User: The target is a GrpB family protein from unclassified Chloroflexota.

Target sequence: MCSDDPALGLRRGTTVVREYDPRWADEFRHEELLLRRTLGDLASGIEHIGSTAVQGLAAKPVLDIAVALADPSTFAELRRRLEICGYDYRGDLGSEGGHVFAKGPESGRTHYLHLHEAGSDQWRSYLAFRDALRKDRVRRDAYAALKKDLARRFPSDRRSYLAAKATFIRETLALLPRPDPA

Starting nanobody: QVQLVETGGGLVQTGGSLRLSCKASGRTSNLYYMGWFRQAPGKERDFVAKINLIWESTTYADSVKGRFTISRDNASNMVYLLMNNLKPEDTAVYYCAARLMYSFEEPFDEEVAYWGQGTQVTVSS

Computed backbone of the complex, before any changes:
């Protein structure tokens, strides 16, 4: 009766929000081990981010992973190693200088890897937002409700969807003290 | 919707200074950073400087580092670019830009950005 549904997989360009699956943490630990072996000293940090990193938070069944690039000059070698591990380079999608890689076919994306320079604003924002939702169940549940509502209201309007999510993220970050320096 | 209006451009001699201002109005509460780009005739638009509206960190293009300073006034939604020791190669139309934070869960197909109309800066010898 129970189908053996995979923990991860989402067709590119679709919006499906699933209830939290504890296998997402296991899938990250598996991928983290692979990335540590593959990237070595090229990466100064590997973090589970996004909604799948927050216990109890409904999310798209796709892992988001942040990798801190220790030295920007090593990007080409890091990219080569990721491509050998099945990551497809999706380009530099922002003024943050970040790079995005995707794993899995377009019919079933399983991982997105977000590469940023160590200590960048985007790196700090990913971690701060994750940690805020991990510590605040009420805000976590509000984010889940928001995402479900936005998926219903804007199924084909990514700009409106992204703008409303950005508002929640910014408001969440504005309420937090800044993280301590390492 | 966000509207960006630049002021402060003009004609200045080499070695001079100008301060550009950009006022953001409309739905500004979800902006992640604001910054400046410039475009000389026949050239592509180049990054100049940005300030993150959460962390207040600043980033500069190498060509302007040490000469230009970006700052903001959060109460008035103003961002400033103080340009010192101007050179003829700084001649361009300067554009204010603002961007939203990327989604943590979404593919980064597109960054949502807003642009001003631009203000001319001309540096004469």
């Amino acid at each position: 009766m129970c189908s053996d549904d995979p923990a991860l997989g989402l067709r590119r360009g679709t919006t499906v929000v699933r209830e939290y699956d504890p296998r997402w943490a296991d899938e990250f630990r598996h991928e983290e081990l692979l990335l540590r072996r593959t990237l070595g000293d090229l990466a100064s940090g590997i973090e589970h981010i996004g909604s799948t990193a927050v216990q109890g938070l409904a999310a798209k069944p796709v892992l988001d992973i942040a990798v801190a690039l220790a030295d920007p000059s090593t990007f080409a070698e890091l990219r080569r190693r990721l491509e050998i591990c099945g990551y497809d380079y999706r380009g530099d999608l922002g003024s943050e200088g970040g790079h995005v890689f995707a794993k899995g076919p377009e019919s079933g994306r399983t991982h997105y890897l977000h590469l940023h320079e160590a200590g960048s604003d985007q790196w700090r924002s990913y971690l701060a937002f994750r940690d805020a939702l991990r510590k605040d169940r009420v805000r976590r549940d509000a984010y889940a409700a928001l995402k479900k509502d936005l998926a219903r209201r804007f199924p084909s309007d990514r700009r409106s969807y992204l703008a409303a999510k950005a508002t929640f993220i910014r408001e969440t970050l504005a309420l937090l003290p800044r993280p301590d320096p390492a | 919707q966000v509207q960006l209006v630049e002021t402060g451009g003009g004609l200045v001699q080499t070695g001079g200074s100008l301060r550009l201002s950009c006022k953001a109005s409309g739905r500004t509460s979800n902006l992640y950073y604001m910054g400046w780009f410039r475009q000389a005739p026949g050239k592509e638009r180049d990054f100049v400087a940005k300030i993150n509206l959460i962390w207040e960190s600043t980033t500069y293009a190498d060509s302007v580092k040490g000469r230009f300073t970006i700052s903001r006034d959060n109460a008035s939604n103003m961002v400033y670019l103080l340009m010192n020791n101007l050179k003829p190669e700084d001649t361009a139309v300067y554009y204010c830009a603002a961007r939203l934070m990327y989604s943590f869960e979404e593919p980064f197909d597109e960054e949502v950005a807003y642009w001003g109309q631009g203000t001319q800066v001309t540096v004469s010898s």

Advisor: Every structure and every verdict on binding here comes from prediction, not measurement.

User: Numbering each chain sequentially, what does the binder's Ser57 to Glu do in CDR2?

Advisor: The mutant ranks lower, so the starting design remains the baseline. Serine hydrogen-bonds to the target's Asp121. Glutamate forms a salt bridge with target Arg124 but puts a negative charge beside Asp121, and that repulsion, with the lost hydrogen bond, probably outweighs the gain.

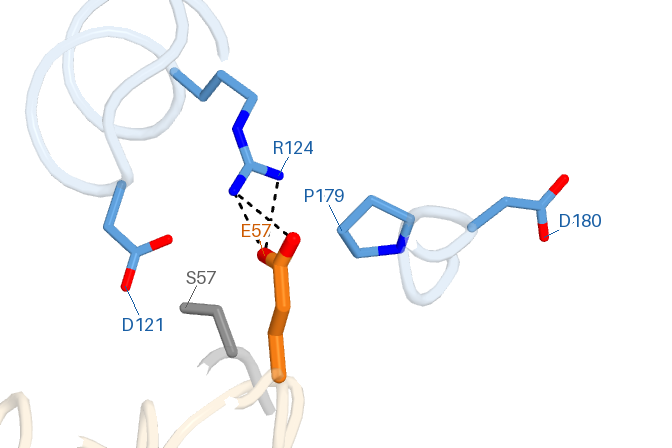
Ser57 to Glu, with the old side chain gray, the new one orange, and target residues including Asp121 and Arg124 blue. Each close-up shows one of several predicted models, with close polar atoms joined by dashes; the text goes by what most predictions agree on, which may be fewer bonds.

User: What about Asn52 to Lys in CDR2 with Glu105 to Tyr in CDR3?

Advisor: The pair is computed to be unfavorable. Lysine trades a hydrogen bond to target Asp121 for salt bridges with it and Glu96. Tyrosine rests against the target's Ile49, Gly50, Tyr126 and Ile169, giving up glutamate's salt bridges to Lys147 and Lys165. The binder also shifts, so neither swap can be blamed alone.

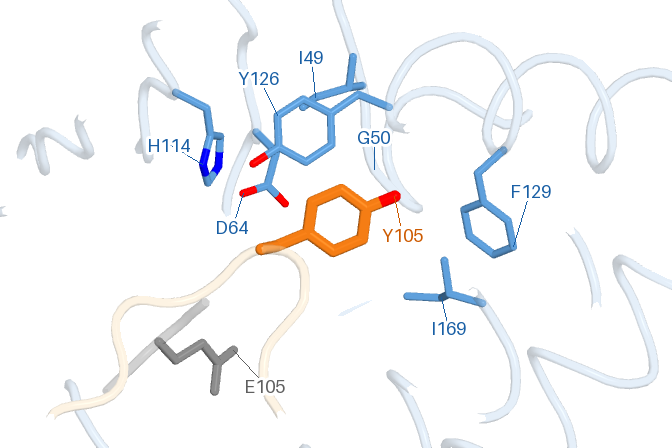
Glu105 to Tyr near target Ile49, Tyr126 and Ile169, with the old binder laid onto the new pose.

User: And Tyr33 to Phe in CDR1 with Phe104 to Leu in CDR3?

Advisor: The modelled interaction gets weaker. Without its hydroxyl, binder residue 33 loses a hydrogen bond to target Ser95 and only grazes Glu96. Leucine meets the same target residues as phenylalanine, Ser125, Tyr126, Phe129 and Ile169, though it may fill this partly aromatic pocket less well.

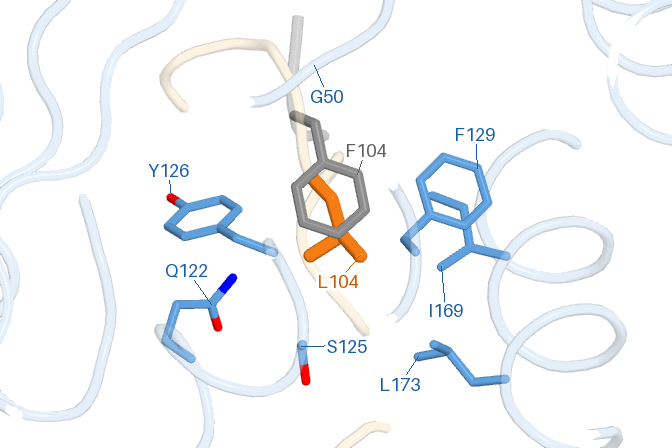
Phe104 to Leu among target Ser125, Tyr126, Phe129 and Ile169.

User: How does Trp55 to Asn in CDR2 fare with Glu105 to Val?

Advisor: It ranks far lower. The mutant cannot be placed reliably, so its contacts are unknown. It removes a large ring lying along the target helix at Asp121, Arg124 and Ser125, plus the charge that pairs with target Lys147 and Lys165. Either loss could matter.

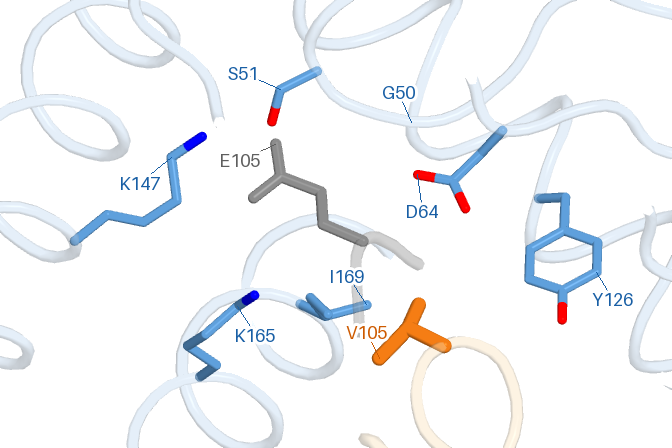
Glu105 to Val, laid onto the baseline's pose, near target Ser51, Lys147 and Lys165.

User: What happens with Met101 to Phe and Tyr102 to Asn, both in CDR3?

Advisor: The modelled interaction gets stronger, and this becomes the baseline. Phenylalanine keeps methionine's contacts with target Ser125 and Ile169, leaves Leu173, and adds Gln122 and Tyr126. Asparagine loses tyrosine's hydrogen bonds to the target backbone at Leu93 and Gly94. A ring may suit the space between these helices, but the binder also moves, and neither swap is isolated.

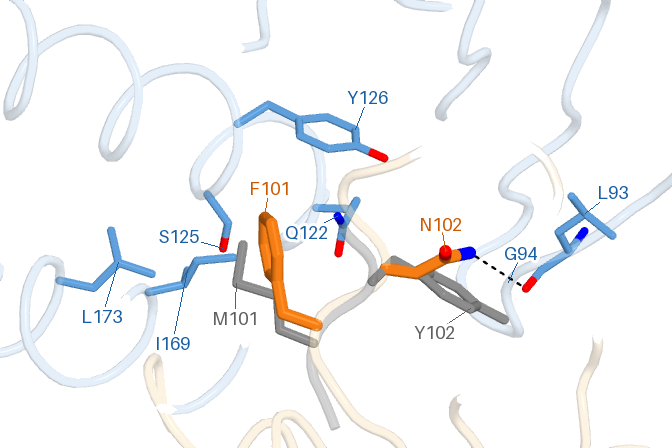
Met101 to Phe and Tyr102 to Asn, with target Leu93, Gln122, Tyr126 and Ile169.

User: What of Asn52 to Gly with Glu111 to Val in CDR3?

Advisor: Together they are predicted to be very harmful. Glycine has no side chain to rest on target Asp121. Glu111 lies against the target's Arg158 and Leu162 and pairs with the arginine's charge, whereas valine makes no lasting contact. The binder shifts, perhaps because two supports go at once.

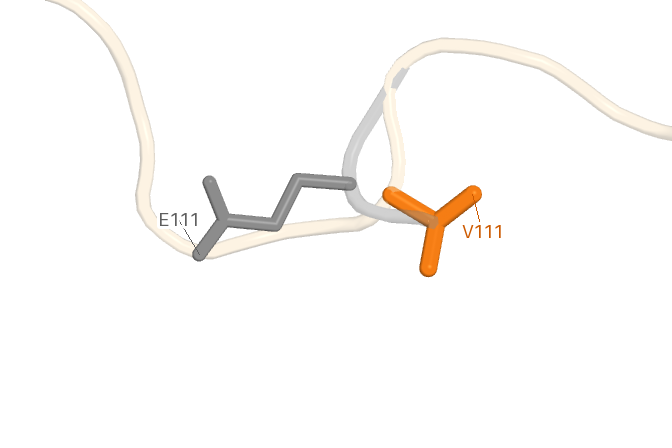
Glu111 to Val, with the old binder laid onto the new pose and no target residue near enough to draw.

User: And Ser103 to Gly with Asp109 to Arg, in CDR3?

Advisor: This mutant ranks higher, and both swaps carry forward. The old residues only brush the target. Glycine's backbone now hydrogen-bonds to target His114 and Tyr126, possibly because the loop can settle closer. Arginine reaches a target loop, bonding to the backbone of Asp92 and lying against Leu93.

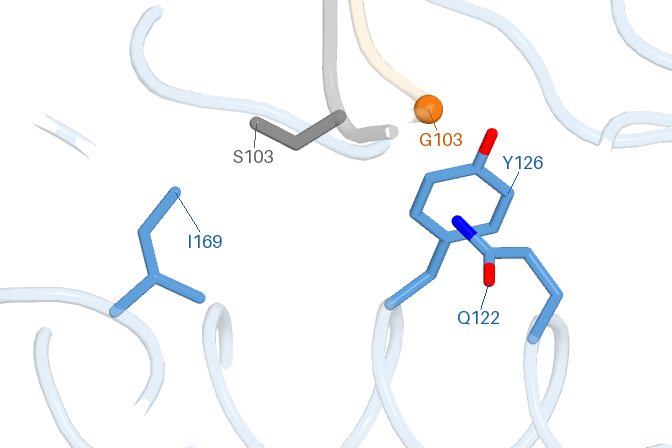
Ser103 to Gly beside target Gln122, Tyr126 and Ile169.

User: What do Tyr32 to Phe in CDR1 and Leu53 to Phe in CDR2 do?

Advisor: The modelled interaction gets much weaker. Phe32 still sits on the target helix but cannot make tyrosine's hydrogen bonds to Gln122, Ser125 and the backbone of Asp121. Binder residue 53 hardly meets target Arg170 in either form, so the missing hydroxyl is the likelier cause, though it is not tested alone.

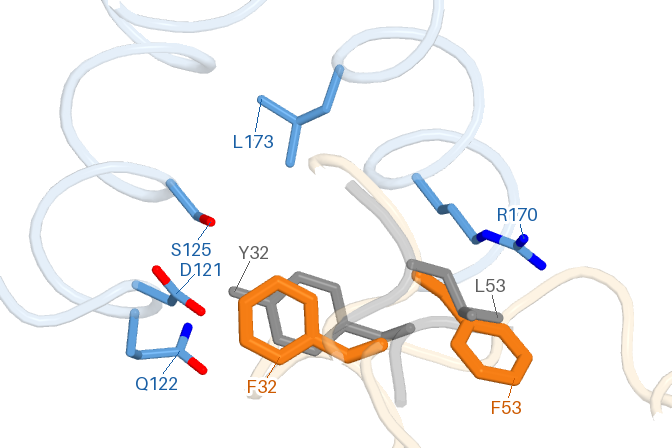
Tyr32 to Phe and Leu53 to Phe, with target Asp121, Gln122, Ser125 and Arg170.

User: How about Asn30 to Ser in CDR1 with Phe101 to Ile?

Advisor: They are predicted to be harmless but no better, so the baseline stays. Serine touches target Ala163 in place of Ala166 and Thr167. Isoleucine keeps target Ile169 and gains Ala166, leaving Gln122, Ser125 and Tyr126. Binder position 101 may accept different hydrophobic shapes, unless the two swaps offset each other.

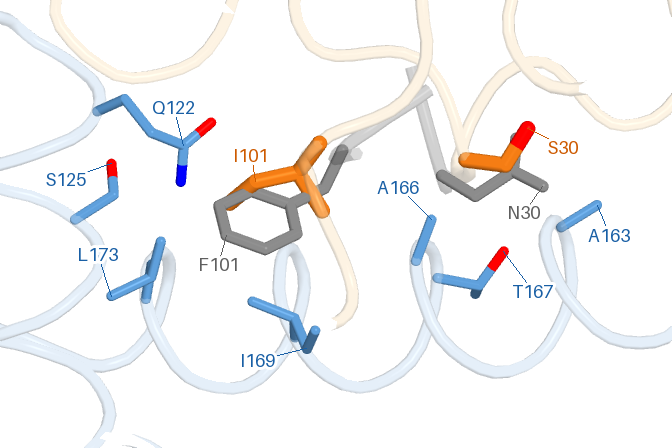
Phe101 to Ile and Asn30 to Ser, with target Ser125, Ala163, Ala166 and Ile169.

User: What about Arg99 to Glu and Pro107 to Val, in CDR3?

Advisor: The combination is computed to be favorable and becomes the baseline. Arg99 lies against target Glu96, while glutamate finds no stable partner. Valine contacts target Leu162 where proline meets Leu93 and Val100. These contacts do not clearly explain the gain, although removing proline may let the loop rearrange.

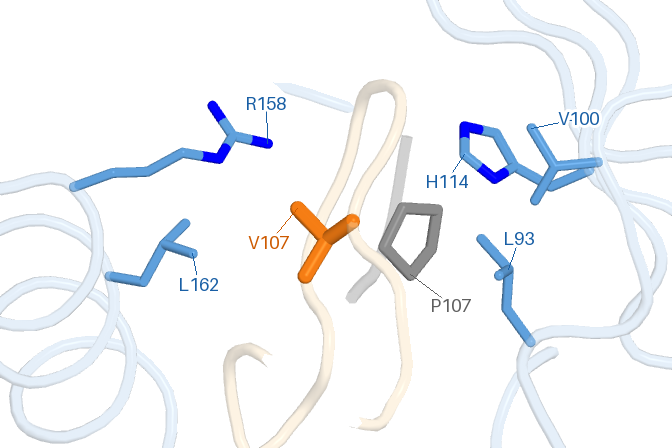
Pro107 to Val among target Leu93, Val100 and Leu162.

User: And Asn102 to Arg by itself?

Advisor: That swap is predicted to be helpful, and it joins the baseline. Asparagine only skims target Leu93 and Gln122. Arginine hydrogen-bonds to the target backbone at Leu93 and Gly94, as the original tyrosine does, and rests on Ser95. A long hydrogen-bond donor seems to suit this loop. The binder's Arg109 also gains a salt bridge with target Glu96.

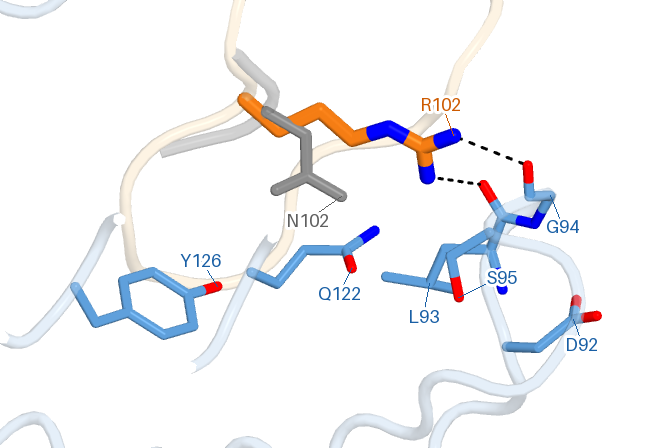
Asn102 to Arg beside target Leu93, Gly94 and Ser95.

User: What comes of Ile54 to Met in CDR2 with Ala113 to Leu in CDR3?

Advisor: The mutant ranks lower. Binder residue 54 still lies against target Arg170 and Leu173, and residue 113 keeps its backbone hydrogen bond to target Arg159. The cost may be indirect, since the binder's Arg102 loses its bonds to target Leu93 and Gly94.

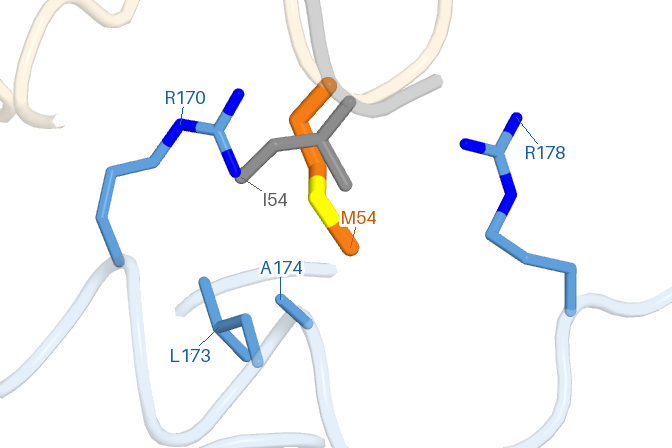
Ile54 to Met near target Arg170 and Leu173.

User: How do Asn30 to Tyr and Arg109 to Met fare in the binder?

Advisor: They are computed to be strongly unfavorable. Tyrosine contacts target Thr167 and Arg170 but lacks asparagine's hydrogen bond to Thr167. Uncharged methionine loses arginine's salt bridge to target Glu96, along with the bonds to the Leu93 and Gly94 backbone. Both polar losses plausibly contribute.

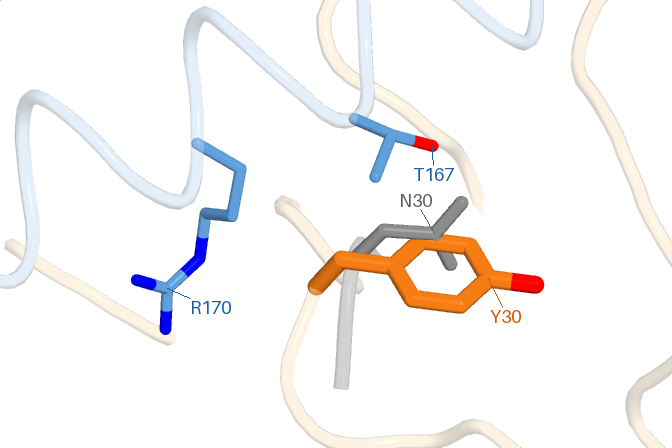
Asn30 to Tyr beside target Thr167 and Arg170.

User: What about the binder's Gly103 to Ala with Arg109 to Pro?

Advisor: The modelled interaction gets weaker. Alanine loses glycine's backbone hydrogen bond to target Tyr126. Proline, with neither a charge nor a backbone NH, gives up arginine's hold on target Leu93, Gly94 and Glu96, keeping only a glancing contact with Leu93.

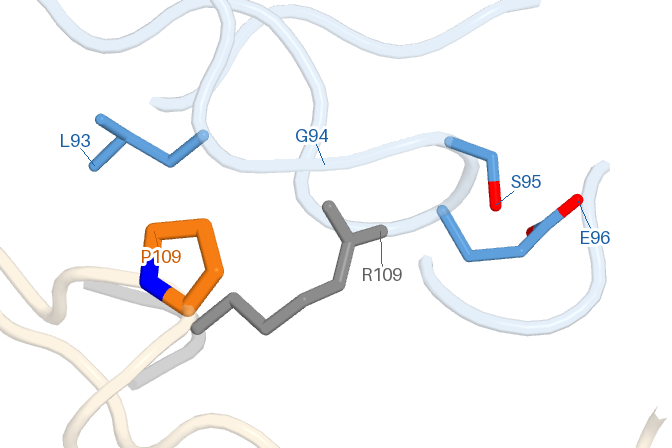
Arg109 to Pro beside target Leu93, Gly94, Ser95 and Glu96.

User: And Tyr32 to Arg with Ile54 to Thr?

Advisor: This pair ranks far lower. Arginine forms a salt bridge with target Glu96 in place of tyrosine's hydrogen bonds to Asp121 and Ser125. The smaller, more polar threonine loses contact with target Arg170 and Leu173. Both mutants lacking Tyr32 fall sharply, which suggests it matters, though each has another swap.

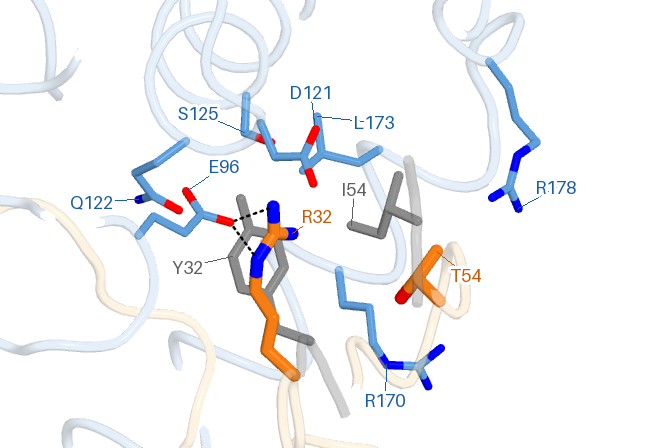
Tyr32 to Arg and Ile54 to Thr, with target Glu96, Asp121, Ser125, Arg170 and Leu173.

User: What does Leu31 to Pro in CDR1 do with Gly103 to Leu?

Advisor: The change is predicted to be harmful. Proline keeps the backbone hydrogen bond to target Arg170, though the binder's neighboring Asn30 lets go of target Thr167. Leu103 gains contact with target Leu162, Lys165 and Ala166 but loses the bond to Tyr126. Serine and alanine lack that bond too, so it may depend on glycine.

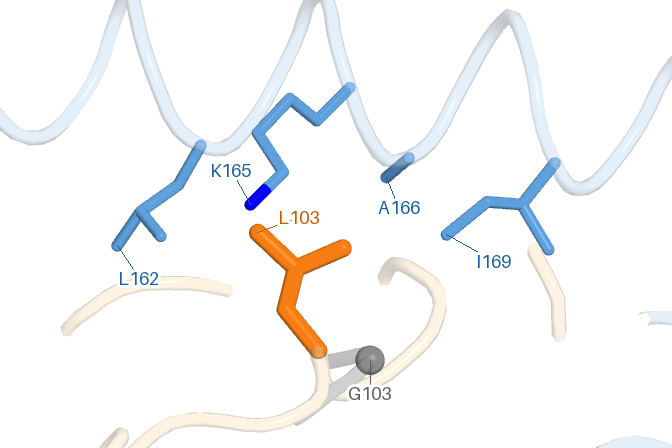
Gly103 to Leu among target Leu162, Lys165, Ala166 and Ile169.

User: Which design comes out best overall?

Advisor: The baseline carrying Arg99 to Glu, Met101 to Phe, Tyr102 to Arg (by way of Asn), Ser103 to Gly, Pro107 to Val and Asp109 to Arg, all in CDR3. It ranks far higher than the start, and its interface is predicted with confidence.

Its sequence: QVQLVETGGGLVQTGGSLRLSCKASGRTSNLYYMGWFRQAPGKERDFVAKINLIWESTTYADSVKGRFTISRDNASNMVYLLMNNLKPEDTAVYYCAAELFRGFEEVFREEVAYWGQGTQVTVSS

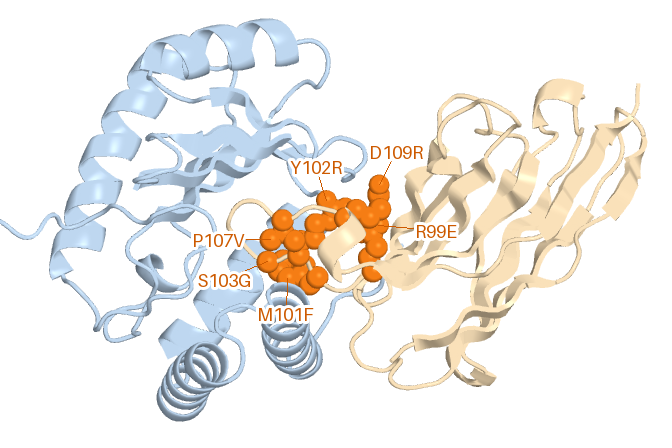
The whole final complex, with the target pale blue, the binder pale orange, and side chains that differ from the start as orange spheres.

User: So what does this target want from a binder?

Advisor: The predictions favor long, positively charged hydrogen-bond donors at binder positions 102 and 109, facing the target loop from Leu93 to Glu96. Only Arg102's gain is isolated; most other preferences are inferred from paired swaps.

Against the target helix from Asp121 to Phe129, they favor the binder's Tyr32 with its hydroxyl, Asn52, large rings at Trp55 and Phe104, a hydrophobic residue at 101 and glycine at 103. The binder's Ile54 covers target Arg170 and Leu173, while its Glu105 and Glu111 pair with target Lys60 and Arg158, respectively.

They disfavor a negative charge at binder position 57, beside target Asp121, a side chain at 103, and trading established hydrogen bonds or salt bridges at 32, 105, 109 and 111 for nonpolar contact.